# Designing a minibinder against a tRNA-binding protein

The target is a tRNA-binding protein from the Bacteroidota/Chlorobiota group.

Target sequence: MDFTAYPLRVGTVAEAEVADGALRLVVDLGGGDRRTTTAHITERYTPEAVIGRQVAVVLDPPGAVQGEVVVLAAVSPEYGAVLLRPDADVPDGTAIV

Starting binder sequence: SKMTSAERQFYINVFTLAALFLVALLEDEDFEEAVEDNEDLISQIKQYANEFIEEFGDEAGFDFELPDDNSEESVEYMLEKIEEILKYLLQ

Modelled complex:
């Protein structure tokens, strides 16, 4: 597998709102590249808690609407879906390899 | 039964990564070797998909079964069905 083409990136949550029991997010990938997603993370996060936070995303996953991403989370029965982020801030769009 | 928020996010992440893996598998120049090297992972993906279908399939409108074999045709079918599940989860 060629992981240099793998579509994992860091982005910043630019916008968030509650919609249908989930959070609808806009993720900034830098260079004017903004993507949308729905993340099922309302058990732990409000819109205010995620705006400005860096997250790990998968770009253009199979089965998604063009221009969407999928937010990655660590999911467990005890803690629900917990977001992932870089240990220190990095530029938006930085590849996760 | 009703899928919790955390369960939905779990399946979104599992099936997103599974789909990426299956695309890479189908694009490998030596497909048969790639399958042979990854039999356990392919089996785990099928198990997650079968568990999803068993628990939520009636509700989501899915009534397919994944093939037992790992021919290129069967892996293509598996990818197609996982993409359908993802579309349902992401709506």

Every structure and outcome here is a computed prediction, and none comes from a laboratory measurement.

## Helices 1 and 3 along the target's loops

Round 1: What do the binder swaps p.Phe62Leu, p.Leu86Phe and p.Lys87Arg do to the starting design?

Prediction: They are tolerated, and the starting design remains the parent sequence. On helix 3, Leu86 only grazes target Pro62, whereas Phe86 covers target Pro61, Gly63, Ala64 and Val70. However, binder Leu90 loses target Ala64 and Val70, so the ring may simply take over a neighbor's surface. Arg87 eases away from target Gly63, and binder position 62 stays outside the interface.

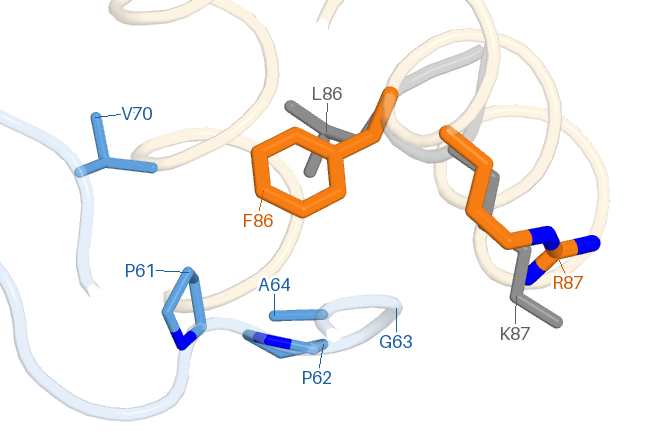
Close-up of p.Leu86Phe and p.Lys87Arg, with old side chains gray, new ones orange, and target Pro61 to Ala64 and Val70 blue. Only one of the repeated predictions is pictured each time, with dashes for its possible hydrogen bonds; the text follows the consensus of the predictions, so the two can differ.

Round 2: How does helix 1 respond to p.Ser5Phe, p.Gln9Met and p.Leu17Phe?

Prediction: Binding is unchanged in the model, so the parent stays. Ser5 and Gln9 give up hydrogen bonds to the backbone of target His40, and Gln9 also to that of target Val71. Their replacements pack around His40, while Phe17 reaches target Tyr6, Leu8 and Leu72. Added nonpolar contact may offset the lost bonds.

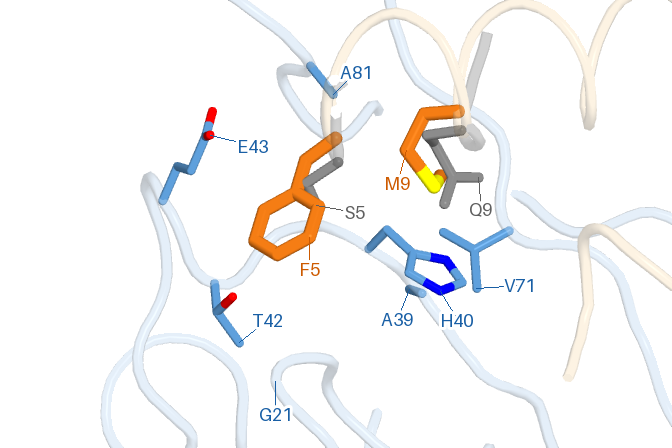
The swaps p.Gln9Met and p.Ser5Phe beside target Ala39, His40, Glu43 and Val71.

Round 3: Does adding a hydroxyl with p.Phe21Tyr matter?

Prediction: The swap is tolerated but not kept. Neither ring has a lasting contact with the target, which probably leaves the hydroxyl without a partner there.

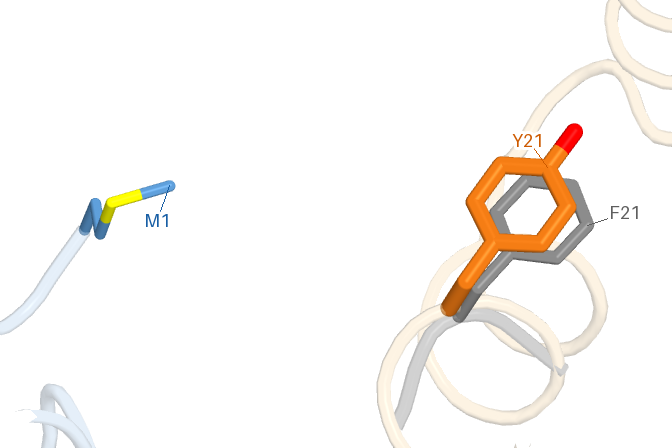
The swap p.Phe21Tyr with target Met1.

Round 4: What follows from p.Thr16Ala, p.Leu20His and p.Lys87Arg?

Prediction: The design ranks better and becomes the parent sequence. Like the leucine before it, His20 rests on target Pro7 and Pro62, but it also meets target Pro61 and hydrogen-bonds to the target backbone at Leu59 and Asp60. A ring with polar nitrogens plausibly suits this mix of prolines and exposed backbone. The smaller Ala16 trades target Val58 for Pro61 while keeping Val70, and Arg87 stays on target Gly63. No swap can be credited individually.

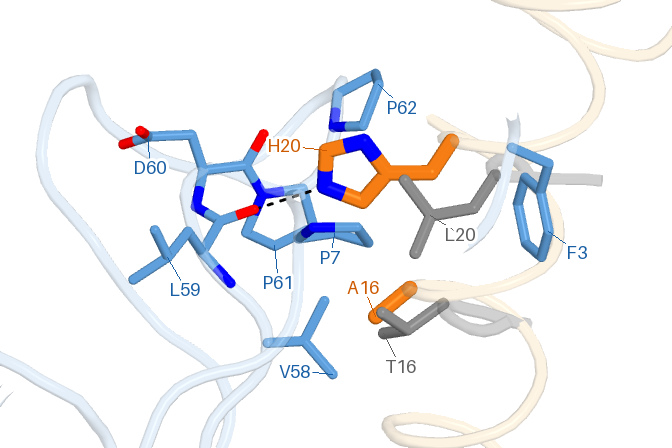
The swaps p.Leu20His and p.Thr16Ala among target Pro7 and Val58 to Pro62.

## The middle of helix 1 and the edge of helix 3

Round 5: How do p.Ala16Gly, p.Ala19Val and p.Leu25Lys fare?

Prediction: They are severely damaging and are dropped. In the parent, Ala16 lies against target Pro61 and Val70, Ala19 against target Pro62, and Leu25 against target Met1. The variant cannot be placed reliably, so its contacts are unknown. Glycine and valine both favor helices less than alanine does, which may unsettle this stretch.

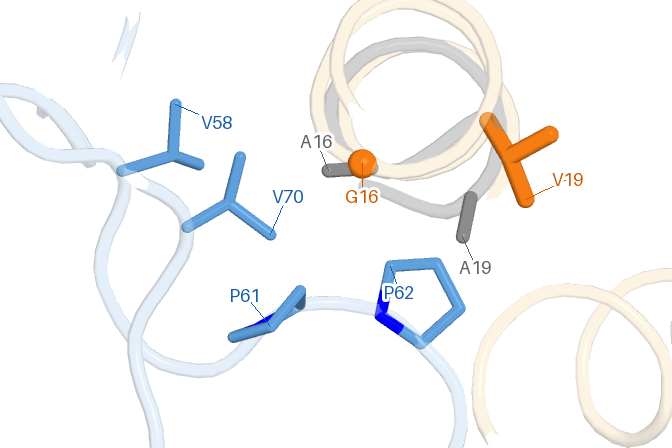
The swaps p.Ala16Gly and p.Ala19Val with target Val58, Pro61, Pro62 and Val70.

Round 6: What does p.Asn13Phe do alone?

Prediction: Modelled binding is sharply reduced, and Asn13 stays. Its amide hydrogen-bonds to the backbone of target Val71 and Ala73. Phenylalanine still touches target Leu72 but cannot make those bonds, which is the likely cause. A new bond from the binder's Leu90 backbone to target Thr38 does not compensate.

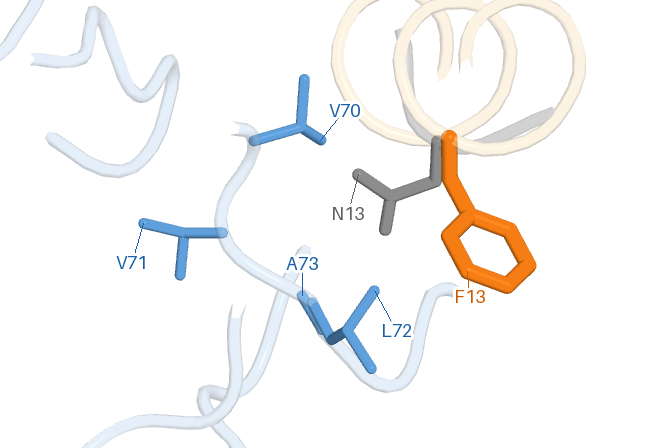
The swap p.Asn13Phe facing target Val70 to Ala73.

Round 7: What is the effect of p.Phe10Arg, p.Ala16Gln and p.Leu17Phe?

Prediction: This combination ranks far worse and is discarded. Arg10 keeps the contact with target Val75, Gln16 hydrogen-bonds to target Tyr6, and position 17 shifts from target Val58 to Tyr6. Meanwhile, position 16 leaves target Pro61, and binder His20 loses its bond to target Asp60. The longer glutamine may disturb a close fit, though its effect is not isolated.

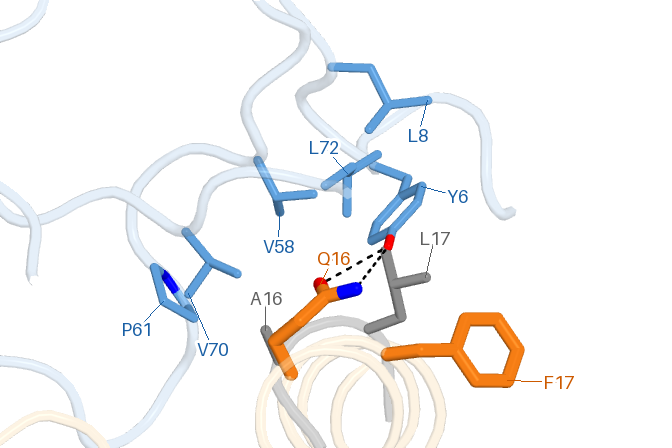
The swaps p.Ala16Gln and p.Leu17Phe near target Tyr6, Val58, Pro61 and Val70.

Round 8: Does p.Arg87Tyr make a difference?

Prediction: Computed binding is unchanged, so Arg87 remains. Arginine lies against target Gly63, while tyrosine only brushes target Gly63 and Val65. This peripheral site does not appear to need a positive charge.

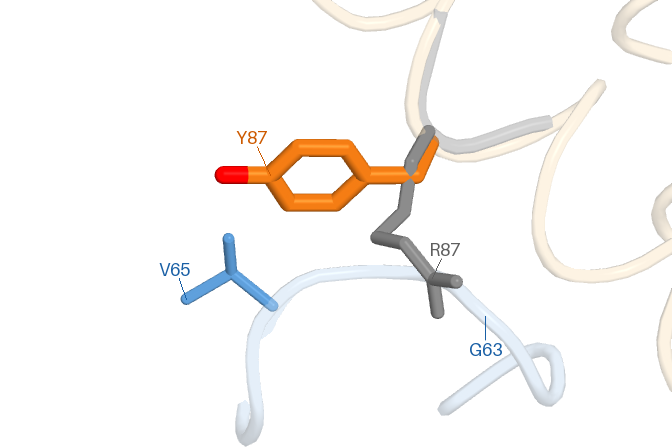
The swap p.Arg87Tyr beside target Gly63 and Val65.

Round 9: What happens with p.Asn13Trp, p.Ala24Tyr and p.Arg87Asn?

Prediction: The set is highly damaging and is not carried forward. No dependable arrangement of the complex emerges. In the parent, Ala24 touches target Met1 and Arg87 touches target Gly63. Losing Asn13's bonds to target Val71 and Ala73 is a plausible cause, given round 6, but the other swaps may contribute.

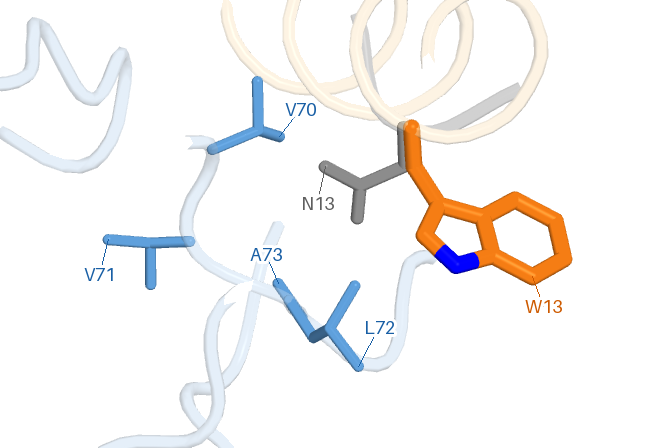
The swap p.Asn13Trp with target Val70 to Ala73.

Round 10: How does helix 3 take p.Leu79Asn?

Prediction: The design ranks about level with the parent sequence, which is retained. Neither residue engages the target steadily, so the change in polarity probably goes unfelt at the interface.

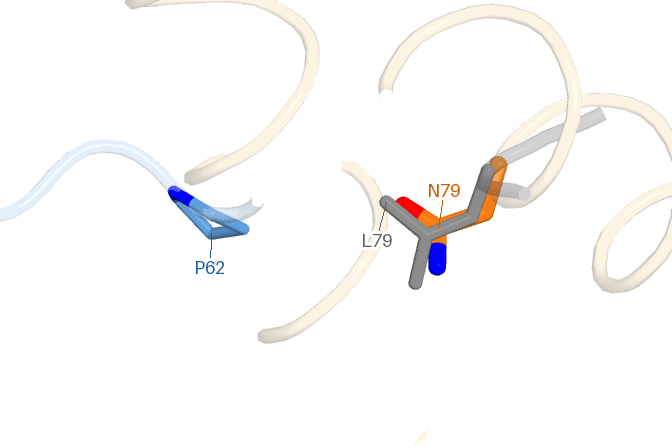
The swap p.Leu79Asn with target Pro62.

## The C-terminal turns of helix 3 and the face of helix 1

Round 11: What comes of p.Glu83Met, p.Leu86Phe and p.Leu90Phe?

Prediction: Together they are advantageous, and all enter the parent sequence. Met83 keeps glutamate's contacts with target Pro62 and Gly63, without the charge. Phe86 extends beyond target Pro61 to Gly63, Ala64 and Val70. Phe90 retains target Val70 and exchanges Ala64 for Thr37 and Glu68. Broader nonpolar coverage may outweigh the lost hydrogen bond between binder Arg8 and target His40. Phe86 also appears in the neutral round 1, so its value may depend on its neighbors.

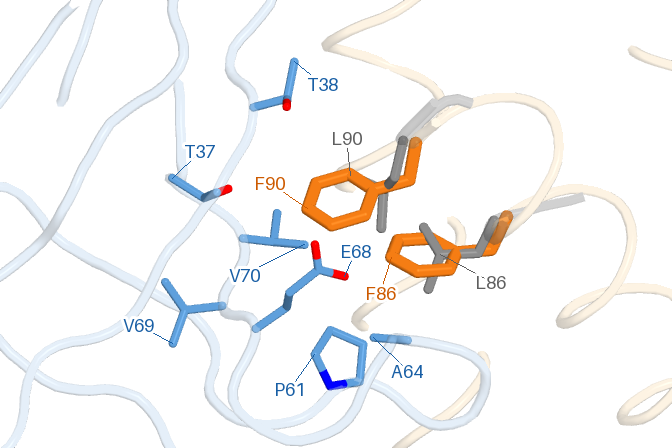
The swaps p.Leu90Phe and p.Leu86Phe against target Thr37, Pro61, Ala64, Glu68 and Val70.

Round 12: Where do p.Asn13Pro, p.Leu17Ala and p.His20Tyr lead?

Prediction: Expected binding is greatly reduced, and the parent stands. Tyr20 preserves the bonds to target Leu59 and Asp60, and Ala17 touches target Tyr6 instead of Val58. Pro13 forfeits the bonds to target Val71 and Ala73 and may kink the helix, making it the likeliest cause. Binder Ala16 also loses target Val70.

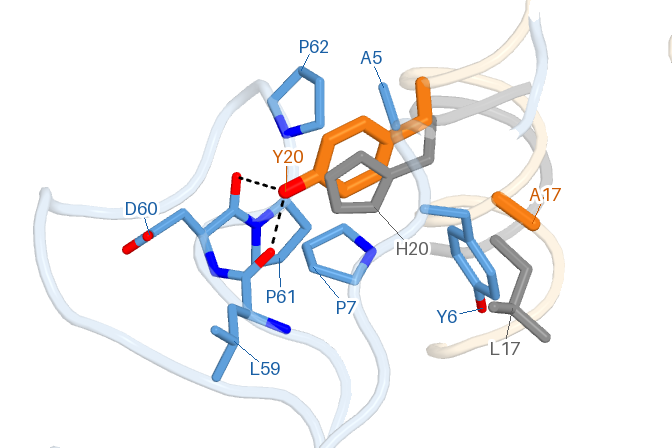
The swaps p.His20Tyr and p.Leu17Ala among target Tyr6, Pro7 and Leu59 to Pro62.

Round 13: How does a design with p.Arg8Lys, p.Met83Tyr and p.Phe90Leu compare?

Prediction: It ranks worse and is set aside. Lys8 still meets target His40, and Tyr83 still meets target Pro62 and Gly63. The clearest change is at Leu90, which bonds through its backbone to target Thr38 but lacks phenylalanine's contacts with target Thr37, Glu68 and Val70. That missing packing may account for the decline.

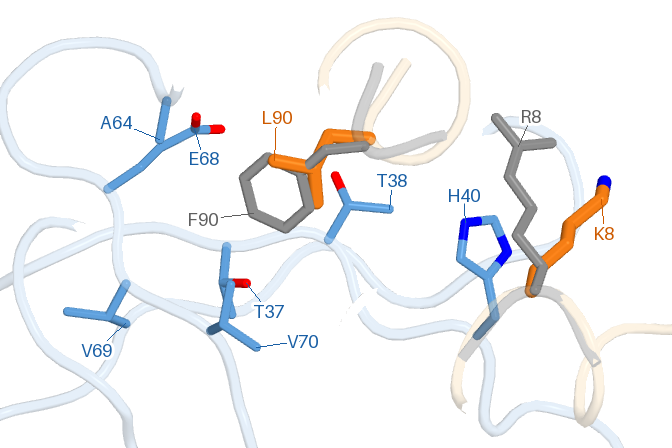
The swaps p.Phe90Leu and p.Arg8Lys near target Thr37, Thr38, His40, Glu68 and Val70.

Round 14: What do p.Arg8Met, p.Phe10Gln and p.Asn13Gln change?

Prediction: Modelled binding is reduced, so none is kept. Met8 and Gln10 remain against target His40 and Val75, respectively. Gln13 bonds to the backbone of target Ala73 but misses Val71. Its extra methylene may put the amide out of register, although the accompanying swaps could share the cost.

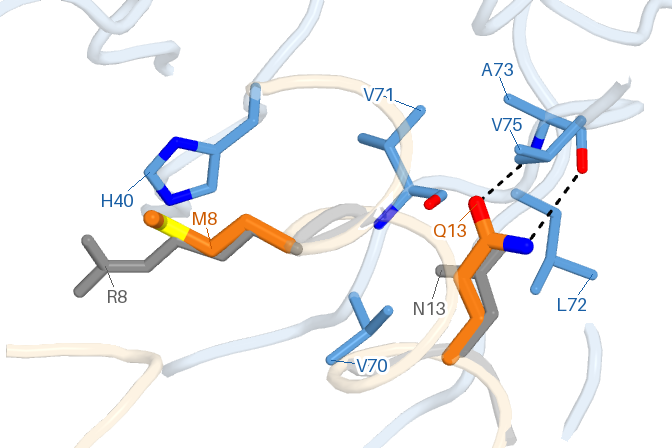
The swaps p.Asn13Gln and p.Arg8Met beside target His40, Val71 and Ala73.

Round 15: What results from p.Ala19Phe, p.Phe86Leu and p.Phe90Met?

Prediction: The variant ranks far worse, leaving the parent in place. Leu86 reaches only target Pro62, abandoning the broad patch under the former ring, and Met90 settles on target Pro61 and Val70. Phe19 stays on target Pro62, but binder Ala16 and His20 both lose target Pro61. Added bulk at 19 and lost bulk at 86 may spoil the fit around this target loop.

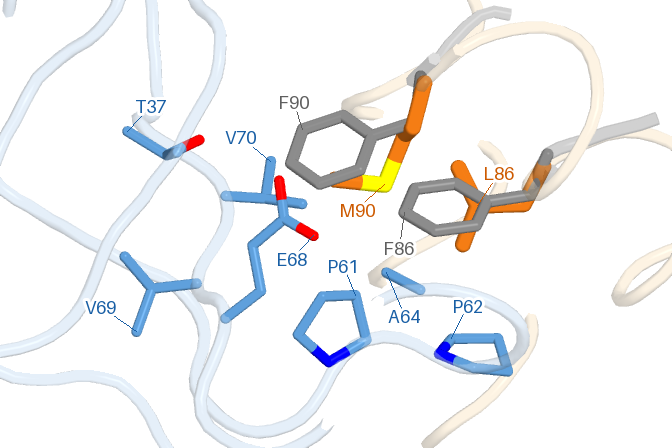
The swaps p.Phe90Met and p.Phe86Leu with target Pro61, Pro62, Glu68 and Val70.

Round 16: How does the interface take p.Phe10Tyr, p.Phe86Trp and p.Phe90Gln?

Prediction: The swaps are tolerated, though not adopted. Tyr10 stays on target Val75. Trp86 covers phenylalanine's patch, reaches target Glu68 and hydrogen-bonds to the backbone of target Pro62. Gln90 leaves target Val70 and bonds to target Thr37 and Glu68. Polar groups must shed water to pair, which may explain why the new bonds bring no net gain.

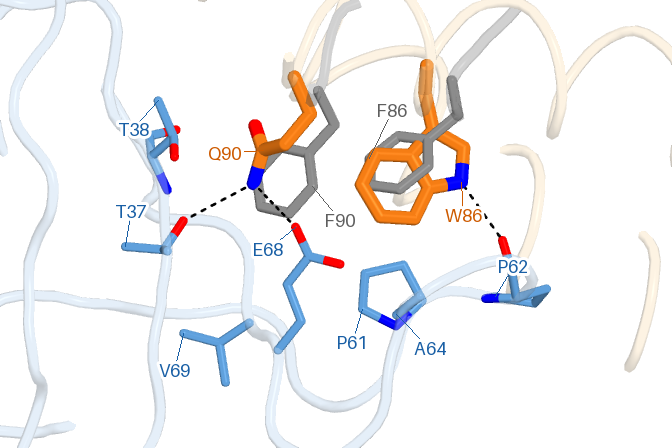
The swaps p.Phe86Trp and p.Phe90Gln among target Thr37, Thr38, Pro62 and Glu68.

Round 17: What does p.Phe90Met do by itself?

Prediction: Computed binding is improved, and Met90 joins the parent sequence. It keeps target Glu68 and Val70 while releasing Thr37, and binder Arg8 regains its hydrogen bond to target His40. A flexible side chain may fit more easily beside binder Phe86. This suggests that the decline in round 15 stems from the other swaps or their combination with Met90.

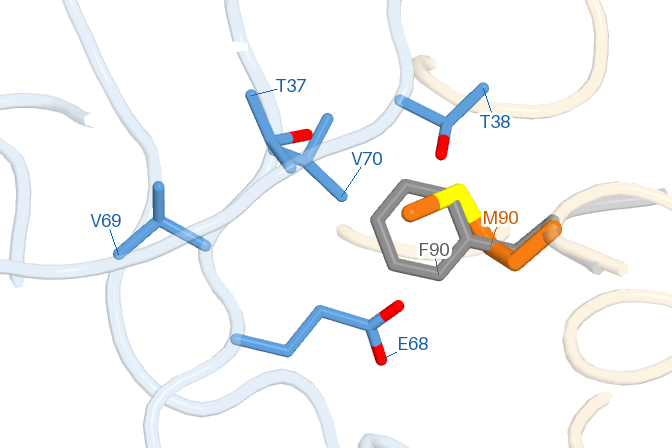
The swap p.Phe90Met beside target Thr37, Glu68 and Val70.

## Around target His40 and Pro62

Round 18: How does p.Gln9Met fare alone?

Prediction: Expected binding is unchanged, and Gln9 is retained. Methionine loses the bonds to the target backbone at His40 and Val71, but keeps the packing against target His40, Ile41 and Ala81 and adds Ala39. As in round 2, nonpolar contact seems able to substitute here.

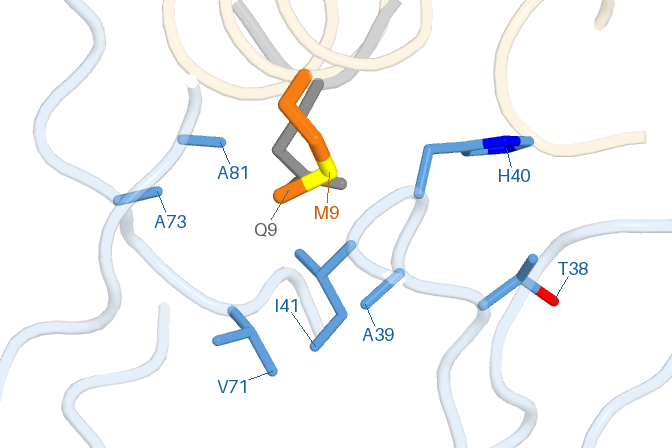
The swap p.Gln9Met among target Ala39, His40, Ile41, Val71 and Ala81.

Round 19: What is the outcome of p.Val23Ile, p.Ala24Pro and p.Leu89Gln?

Prediction: They are damaging and are dropped. The contacts do not explain why: position 23 still rests on target Pro62, position 24 has no lasting partner, and position 89 still skims target His40. Proline may distort helix 1.

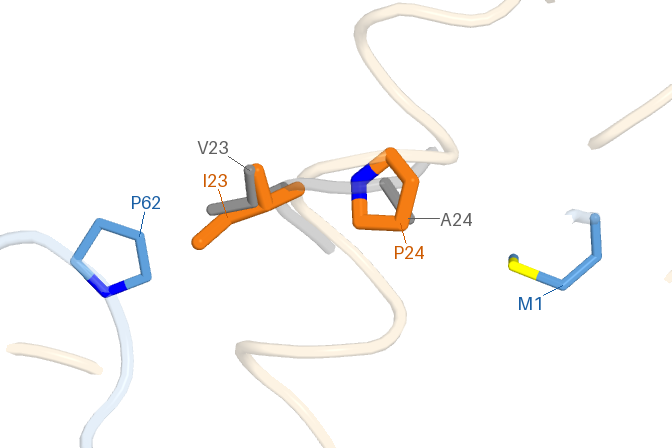
The swaps p.Val23Ile and p.Ala24Pro with target Met1 and Pro62.

## The whole interface

The best design comes from round 17 and ranks far better than the start. It carries p.Thr16Ala, p.Leu20His, p.Glu83Met, p.Leu86Phe, p.Lys87Arg and p.Leu90Met.

Final binder sequence: SKMTSAERQFYINVFALAAHFLVALLEDEDFEEAVEDNEDLISQIKQYANEFIEEFGDEAGFDFELPDDNSEESVEYMLEKIMEIFRYLMQ

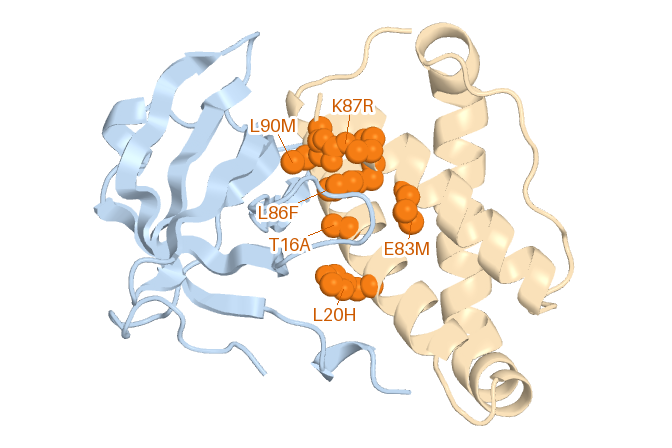
The final complex, with the target pale blue, the binder pale orange and side chains that differ from the start as orange spheres.

On helix 1, the predictions favor polar side chains that match exposed target backbone. The clearest case is Asn13, bonding to target Val71 and Ala73: every design that replaces it ranks worse, even one with glutamine. His20, bonding to target Leu59 and Asp60, is favored together with small, helix-forming Ala16 and Ala19 against the target's Pro61 and Pro62, though that evidence comes from combined swaps. Binder position 9 accepts glutamine or methionine near target His40.

On helix 3, they favor nonpolar coverage of target Pro61 to Ala64 and Val70, with Met83, an aromatic ring at 86 and flexible Met90. The single swaps at binder positions 21, 79 and 87 make little difference. The predictions argue against losing Asn13 and, less directly, against proline or glycine within helix 1, extra bulk at 16 and 19, and returning to leucine at 86 or 90.